Q: The target is actin-related protein 2/3 complex subunit 5 from Saprolegniaceae: MSEEADVRARATRVQQLTMQKKFVEAVAASLENPPVNATSDNIKNANAQTVFAALQACSKADVSNVVQALTPELEDVLMKYLYRGLSIPQNNALLLEWHGHLVTKAGNGCIVRALTDRKLV

The starting design is a 64-residue minibinder: SVEVEKMKKILETILSLVENDDELKEFRPYIEELKETIKLAKSDGKKFLKGFSRFLKKLIEGKV

Structure prediction before any mutation:
């Protein structure tokens, strides 16, 4: 499956999970198999929007539950998306809330890995 | 503002990590820019927000 087709399928799956109020599953699905090999910024932007939509659908109570449920691998992917989103001056309040919860759980090593890993989201 | 203070703390944490963690040694040329951006948080919030976004973009796109 091409990365473009995978990103579209993920967007559909995440939207369905969000509509069912399955927020742990929605955020986790949005973070799995990110399009790190895509050469098109449009493909990377599309998956980033899927991630941000899943984060946006969560209530404050959901944020803590979702972060607690993430595996270390998905924590690292989430941190990369949070920094991608914070590089654009939009949605900062949402992204900063998620960033705070993630760092509290995962520690500064998560920040170091997000900044040094060559697989760019 | 609360958002500016949270962003300032993110940069302060990154600065400390860049200064102290050899995994981040490739980012040491950015230390002066990090420090200058952090100073803007108290003097000019608009310039701070612009500098924050621009600096994060450099960090995530400038990896080799």
């Amino acid at each position: 499956m091409s990365e473009e087709a995978d990103v579209r399928a993920r967007a559909t799956r995440v939207q369905q999970l969000t509509m069912q109020k399955k927020f742990v599953e929605a955020v986790a699905a949005s973070l799995e198999n990110p399009p790190v090999n895509a050469t098109s910024d449009n493909i990377k932007n599309a998956n980033a929007q899927t991630v941000f939509a899943a984060l946006q659908a969560c209530s404050k109570a959901d944020v803590s539950n979702v972060v607690q449920a993430l595996t270390p691998e998905l924590e690292d992917v989430l941190m990369k998306y949070l920094y991608r989103g914070l590089s654009i001056p939009q949605n900062n309040a949402l992204l900063l809330e998620w960033h705070g919860h993630l760092v509290t759980k995962a520690g500064n090593g998560c920040i170091v890995r997000a900044l040094t890993d060559r697989k760019l989201v | 503002s609360v958002e500016v203070e949270k962003m300032k703390k993110i940069l302060e944490t990154i600065l400390s990590l860049v200064e102290n963690d050899d995994e981040l040694k490739e980012f040491r040329p950015y230390i002066e820019e990090l420090k200058e951006t952090i100073k803007l948080a108290k003097s000019d919030g608009k310039k701070f927000l612009k500098g924050f976004s621009r600096f994060l973009k450099k960090l995530i796109e400038g990896k080799v």

How does it sit?

A: Structures and binding outcomes here are computed, not measured. Binder helix 1 runs from target N92, A93 and L96 past H99 to V112 and L115. The following loop also meets target V112, helix 2 reaches L115, and helix 3 covers Y83, L86 and S87. This design is our template until a mutant improves on it.

Q: Binder I10 touches target H99, L56 covers Y83, L86 and S87, K63 hydrogen-bonds to A114's backbone, and V64 grazes R118. Are I10→Q, L56→W, K63→L and V64→K neutral together?

A: No, they are predicted to be very detrimental. No reliable binding pose emerges, and no single substitution can be blamed.

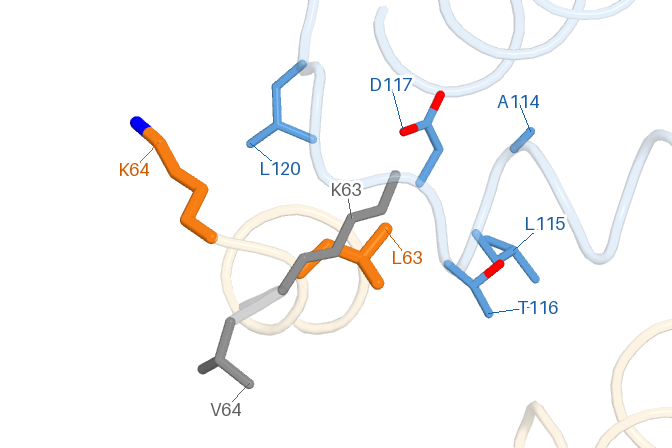
K63→L and V64→K near target A114, L115 and L120, with old side chains gray, new ones orange and target residues blue. Each close-up shows one of several predicted models, with close polar atoms joined by dashes; the description keeps to bonds found in a majority of the models.

Q: Binder E3 rests on target A93 and L96, and E23 on V112. Would E3→R and E23→N, with I10→S and L56→F, make a stronger or weaker binder?

A: Much weaker, by prediction, again without a dependable pose. Both mutants make binder position 10 polar, possibly sacrificing packing against target H99.

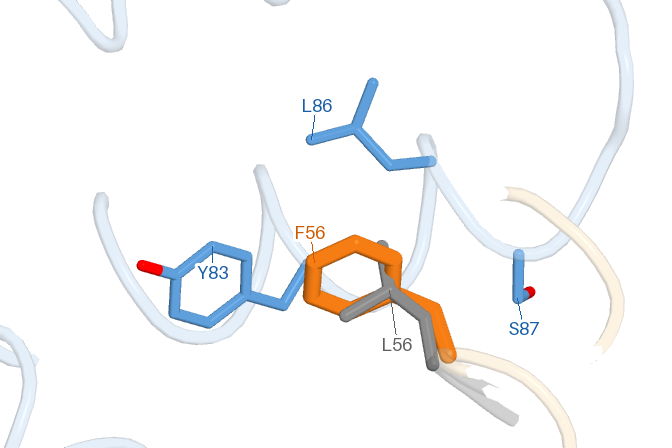
L56→F beside target Y83, L86 and S87.

Q: K57, on binder helix 3, only brushes target S87. Is binding lost with K57→H?

A: No, predicted binding is preserved. Histidine makes the same glancing contact, so little seems at stake. The template keeps lysine.

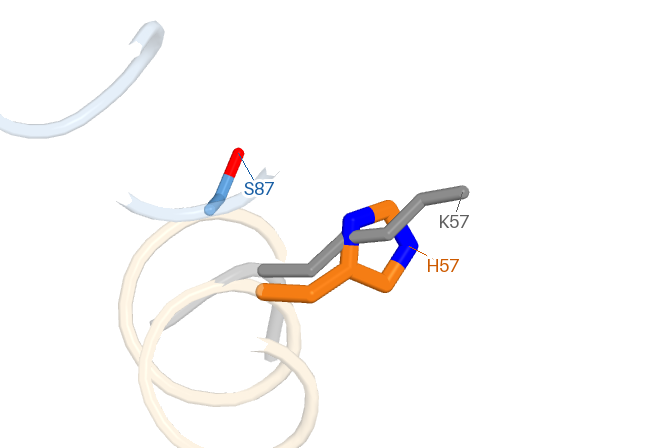
K57→H beside target S87.

Q: Binder L17 nestles against target N108, I111 and V112, sharing V112 with E23. Does L17→R with E23→Q retain, exceed or fall short of the template's binding?

A: It falls far short in the prediction. Arginine keeps only target V112, while glutamine skims V112 and T116. A charge probably suits this largely nonpolar patch poorly, though either substitution could contribute.

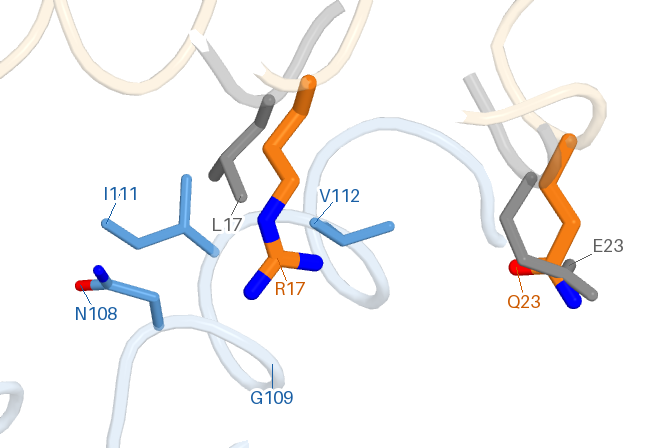
L17→R and E23→Q near target N108, I111 and V112.

Q: Binder I14 and K63 both contact target L115, and D21 grazes V112. What would you expect from I10→V, I14→Q, D21→G and K63→I?

A: Expect much weaker binding, with no convincing placement. Glutamine may disrupt hydrophobic packing and glycine may loosen the loop, but there are no contacts to confirm either.

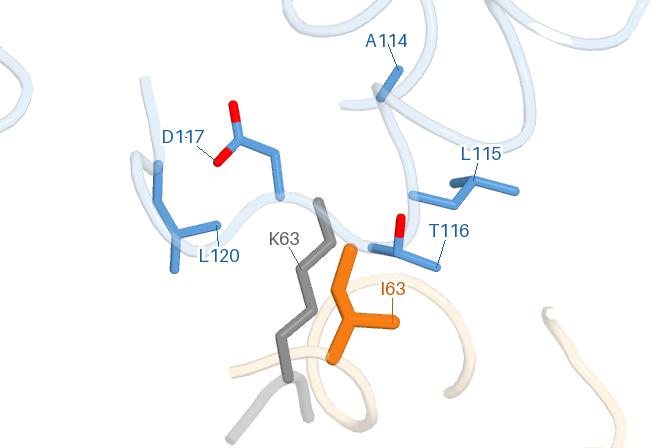
K63→I near target A114, L115 and L120.

Q: Binder L24 touches target V112, I60 touches Y83, and S53 skims L86 through P89. Would L24→I, S53→V, I60→Y and K63→E bind less well?

A: Yes, far less well, as modelled. Tyrosine hydrogen-bonds to target R84 and V121's backbone, and isoleucine shifts to T116. However, binder positions 56 and 60 both leave target Y83, and glutamate has no steady partner. The new bonds apparently cannot repay those losses.

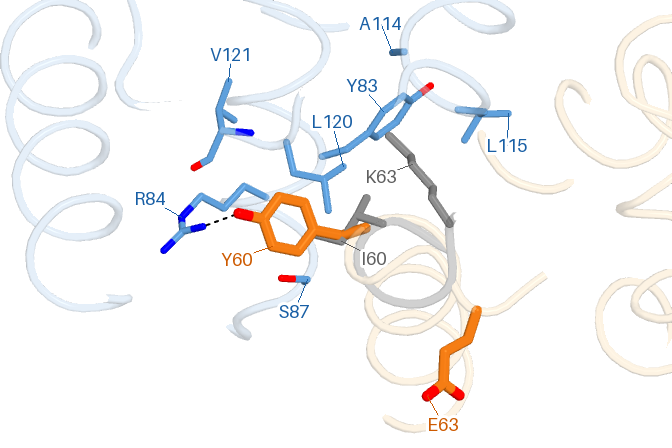
I60→Y and K63→E near target Y83, R84, A114 and V121.

Q: K6, on binder helix 1, lies against target L96. Is K6→M neutral?

A: No, the predicted benefit is large, and this becomes the template. Methionine meets the same leucine, plausibly a better match because it is flexible like lysine but uncharged. The gain comes even though binder L59 and K63 lose target L115, and K63 its hydrogen bond.

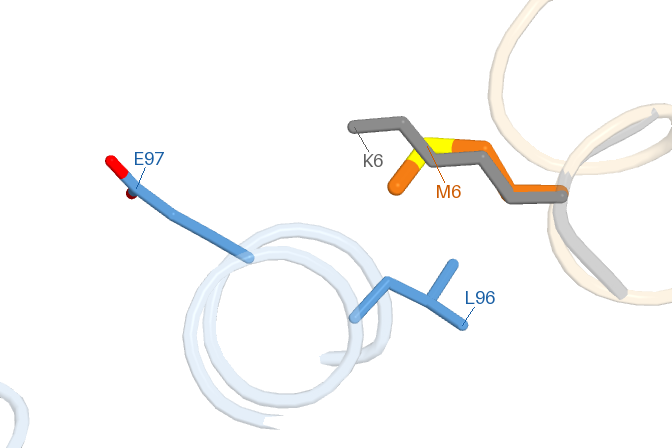
K6→M beside target L96 and E97.

Q: Binder S53 now rests on target S87, while E26 brushes R118. Stronger or weaker with E3→Q, I10→V, E26→L and S53→F?

A: Predicted binding is far weaker, and the pose is uncertain. Phenylalanine might crowd the target near S87, or valine reach H99 poorly, but the cause is unresolved.

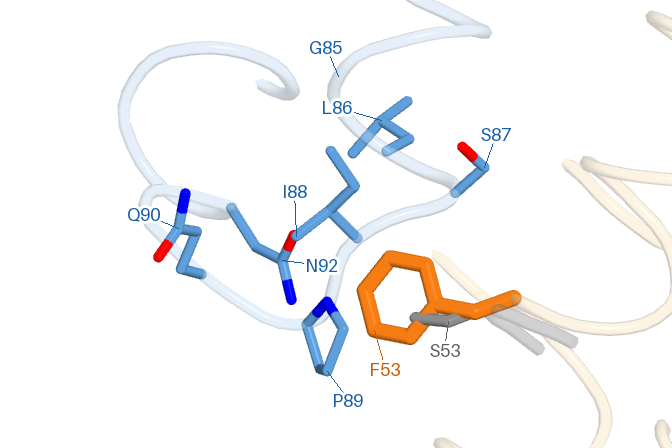
S53→F laid onto the template's pose, near target S87, I88 and P89.

Q: T13, on binder helix 1, lightly touches target N108 and I111. Is binding lost with T13→Y?

A: Yes, computed binding declines sharply. Tyrosine finds no lasting contact and binder E3 leaves target L96, although K63 recovers its lost contacts. The ring may be too bulky here.

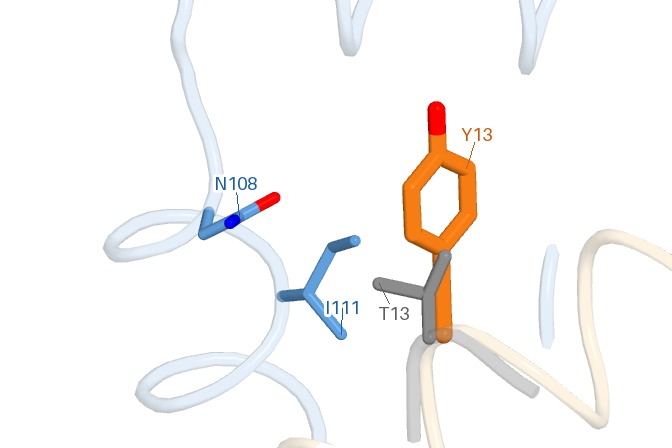
T13→Y beside target N108 and I111.

Q: Binder M7 lies on target L96, and S53 on S87. Does M7→K with S53→N match, exceed or trail the template?

A: It exceeds it in predicted binding, and both carry forward. Lysine keeps target L96 and hydrogen-bonds to N92, while asparagine adds P89. Either could help, offsetting binder E3's departure from target A93 and L96.

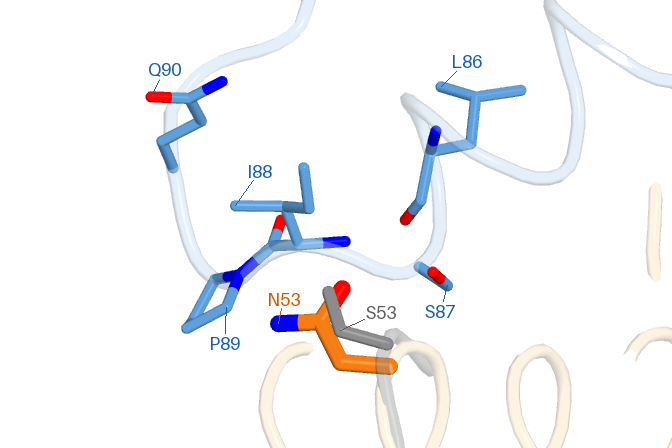
S53→N near target S87, I88 and P89.

Q: With binder K7 bonded to target N92, E3 on N91 and I10 still on H99, what should E3→Q, K7→F, I10→Y and L56→V do?

A: Expect far weaker binding, without a trustworthy pose. Phenylalanine cannot supply lysine's hydrogen bond, and two new rings might crowd helix 1's binding face.

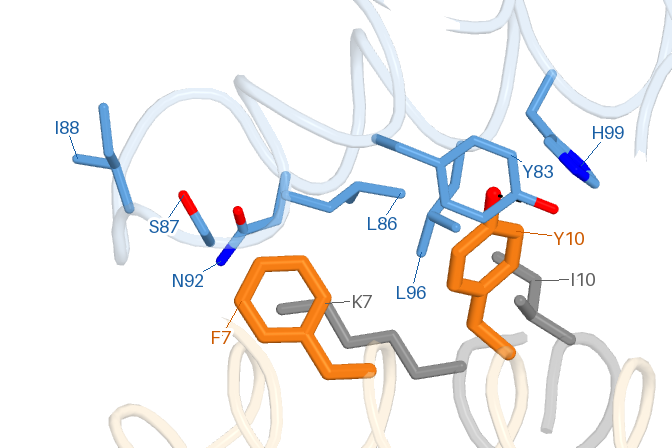
I10→Y and K7→F near target N92, L96 and H99.

Q: Binder N53 contacts target S87 and P89, L56 still covers Y83, L86 and S87, and K42 has no regular partner. Would T13→E, K42→E, N53→R and L56→M bind less well?

A: Yes, the predicted drop is large. Yet methionine keeps leucine's partners, arginine adds target I88, and binder E13 grazes I111. The contacts don't explain it.

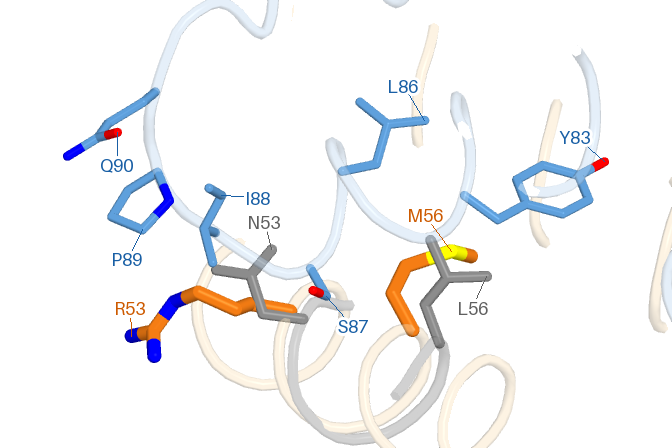
N53→R and L56→M near target Y83, S87, I88 and P89.

Q: F52, on binder helix 3, leans on target L86. Is F52→Y neutral?

A: No, it is modelled as very harmful. Tyrosine scarcely reaches target L86, binder N53 loses S87 and P89, and I14 loses L115. The added hydroxyl probably fits these nonpolar surroundings badly.

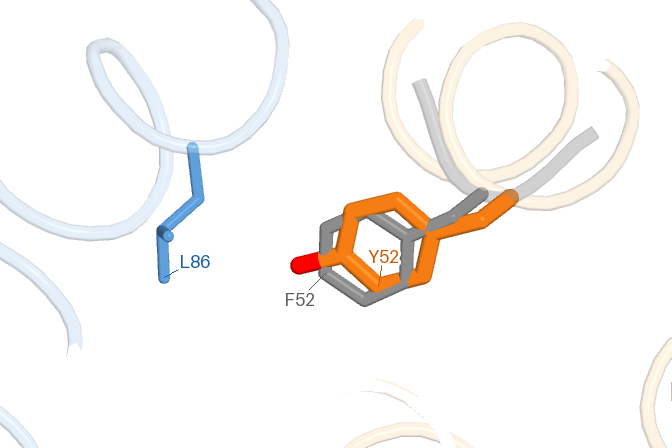
F52→Y beside target L86.

Q: Binder F55 has no consistent target contact, whereas K7 touches target N92 and L96, and N53 and L56 share S87. Stronger or weaker with K7→A, N53→S, F55→I and L56→I?

A: Stronger, by prediction, making this the template. Serine hydrogen-bonds to the backbone of target L86 and I88, alanine keeps L96, and I56 keeps leucine's partners. Binder E3, F52 and K57 gain target A93, L96 and S87 respectively. Smaller side chains may allow closer seating, though no substitution earns individual credit.

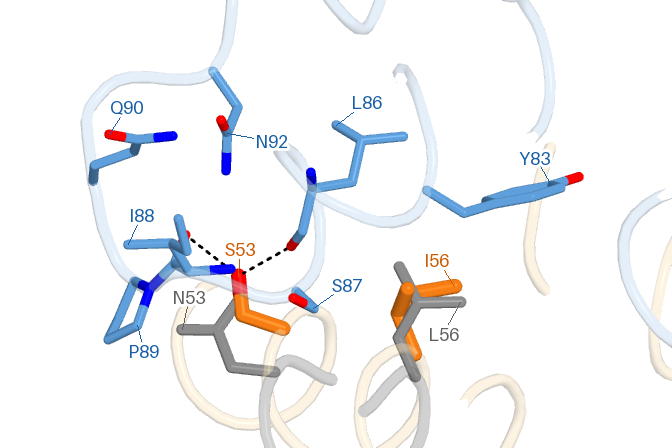
N53→S and L56→I near target Y83, L86, S87 and I88.

Q: Binder L24, F27, F52 and I60 touch target V112, L115, L86 and Y83 respectively. Is binding lost with L24→F, F27→Y, F52→Y and I60→V?

A: Yes, predicted binding falls steeply. Binder F24 adds target L115 and T116, Y27 hydrogen-bonds to L115's backbone, and V60 keeps Y83. But Y52 again makes only faint contact, a likely contributor given its effect alone.

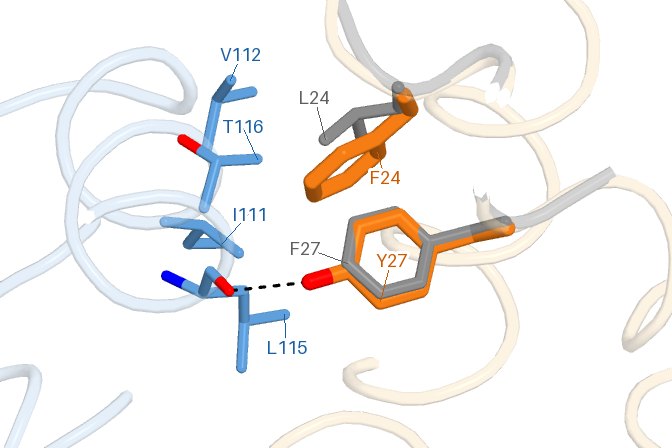
L24→F and F27→Y near target V112, L115 and T116.

Q: Does L24→T, in the binder loop against target V112, retain, exceed or fall short of the template's binding?

A: It is predicted to retain it. Threonine still meets target V112, perhaps through its methyl group, and binder I14 regains L115. The template keeps leucine.

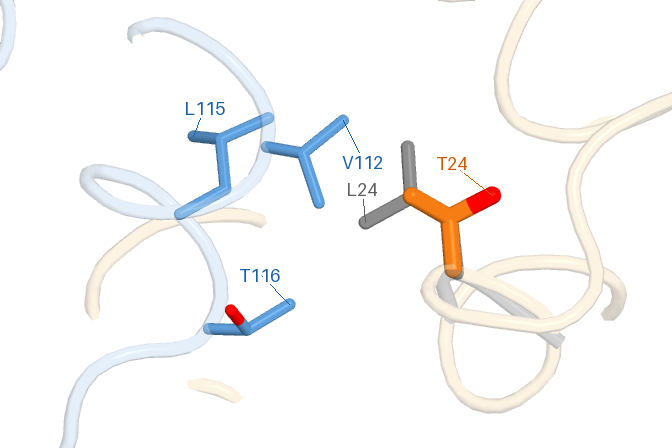
L24→T near target V112, L115 and T116.

Q: Binder I56 covers target Y83, L86 and S87, and K57 also touches S87. What would you expect from I56→F with K57→R?

A: Expect much weaker binding. Arginine keeps target S87 but phenylalanine loses it, while binder S53 loses its bond to L86 and L17 leaves V112. The ring may wedge helix 3 away.

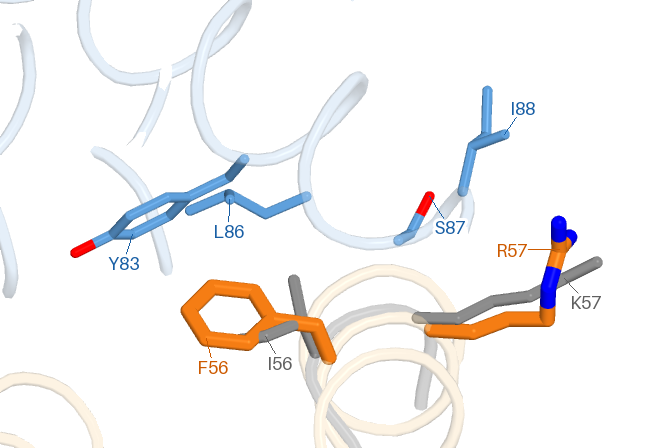
I56→F and K57→R near target Y83, L86 and S87.

Q: Which design is best overall?

A: The one carrying K6→M, M7→A, F55→I and L56→I, predicted to bind far better than the start: SVEVEMAKKILETILSLVENDDELKEFRPYIEELKETIKLAKSDGKKFLKGFSRIIKKLIEGKV

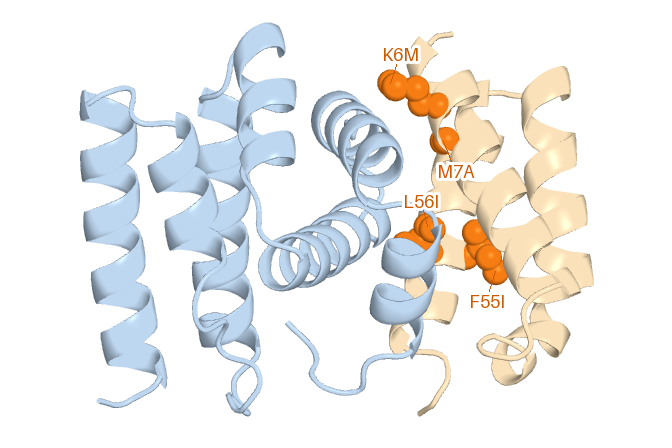
The final complex, with the target pale blue, the binder pale orange and side chains differing from the start as orange spheres.

Q: What does this target want from a binder?

A: The predictions favor snug, mostly nonpolar packing. On binder helix 1, that means methionine at 6 and alanine at 7 against target L96, isoleucine at 10 against H99, and leucine at 17 against I111 and V112. On helix 3, they favor phenylalanine at 52 against target L86 and L96, serine at 53 for backbone hydrogen bonds, and isoleucines at 56 and 60 against Y83. Binder position 24 tolerates threonine, and 57 histidine.

The clearest things to avoid are lysine at 6 and tyrosine at 13 or 52. Replacing binder I10, charging position 17 or putting a ring at 56 also looks unfavorable, though that evidence comes only from combined substitutions.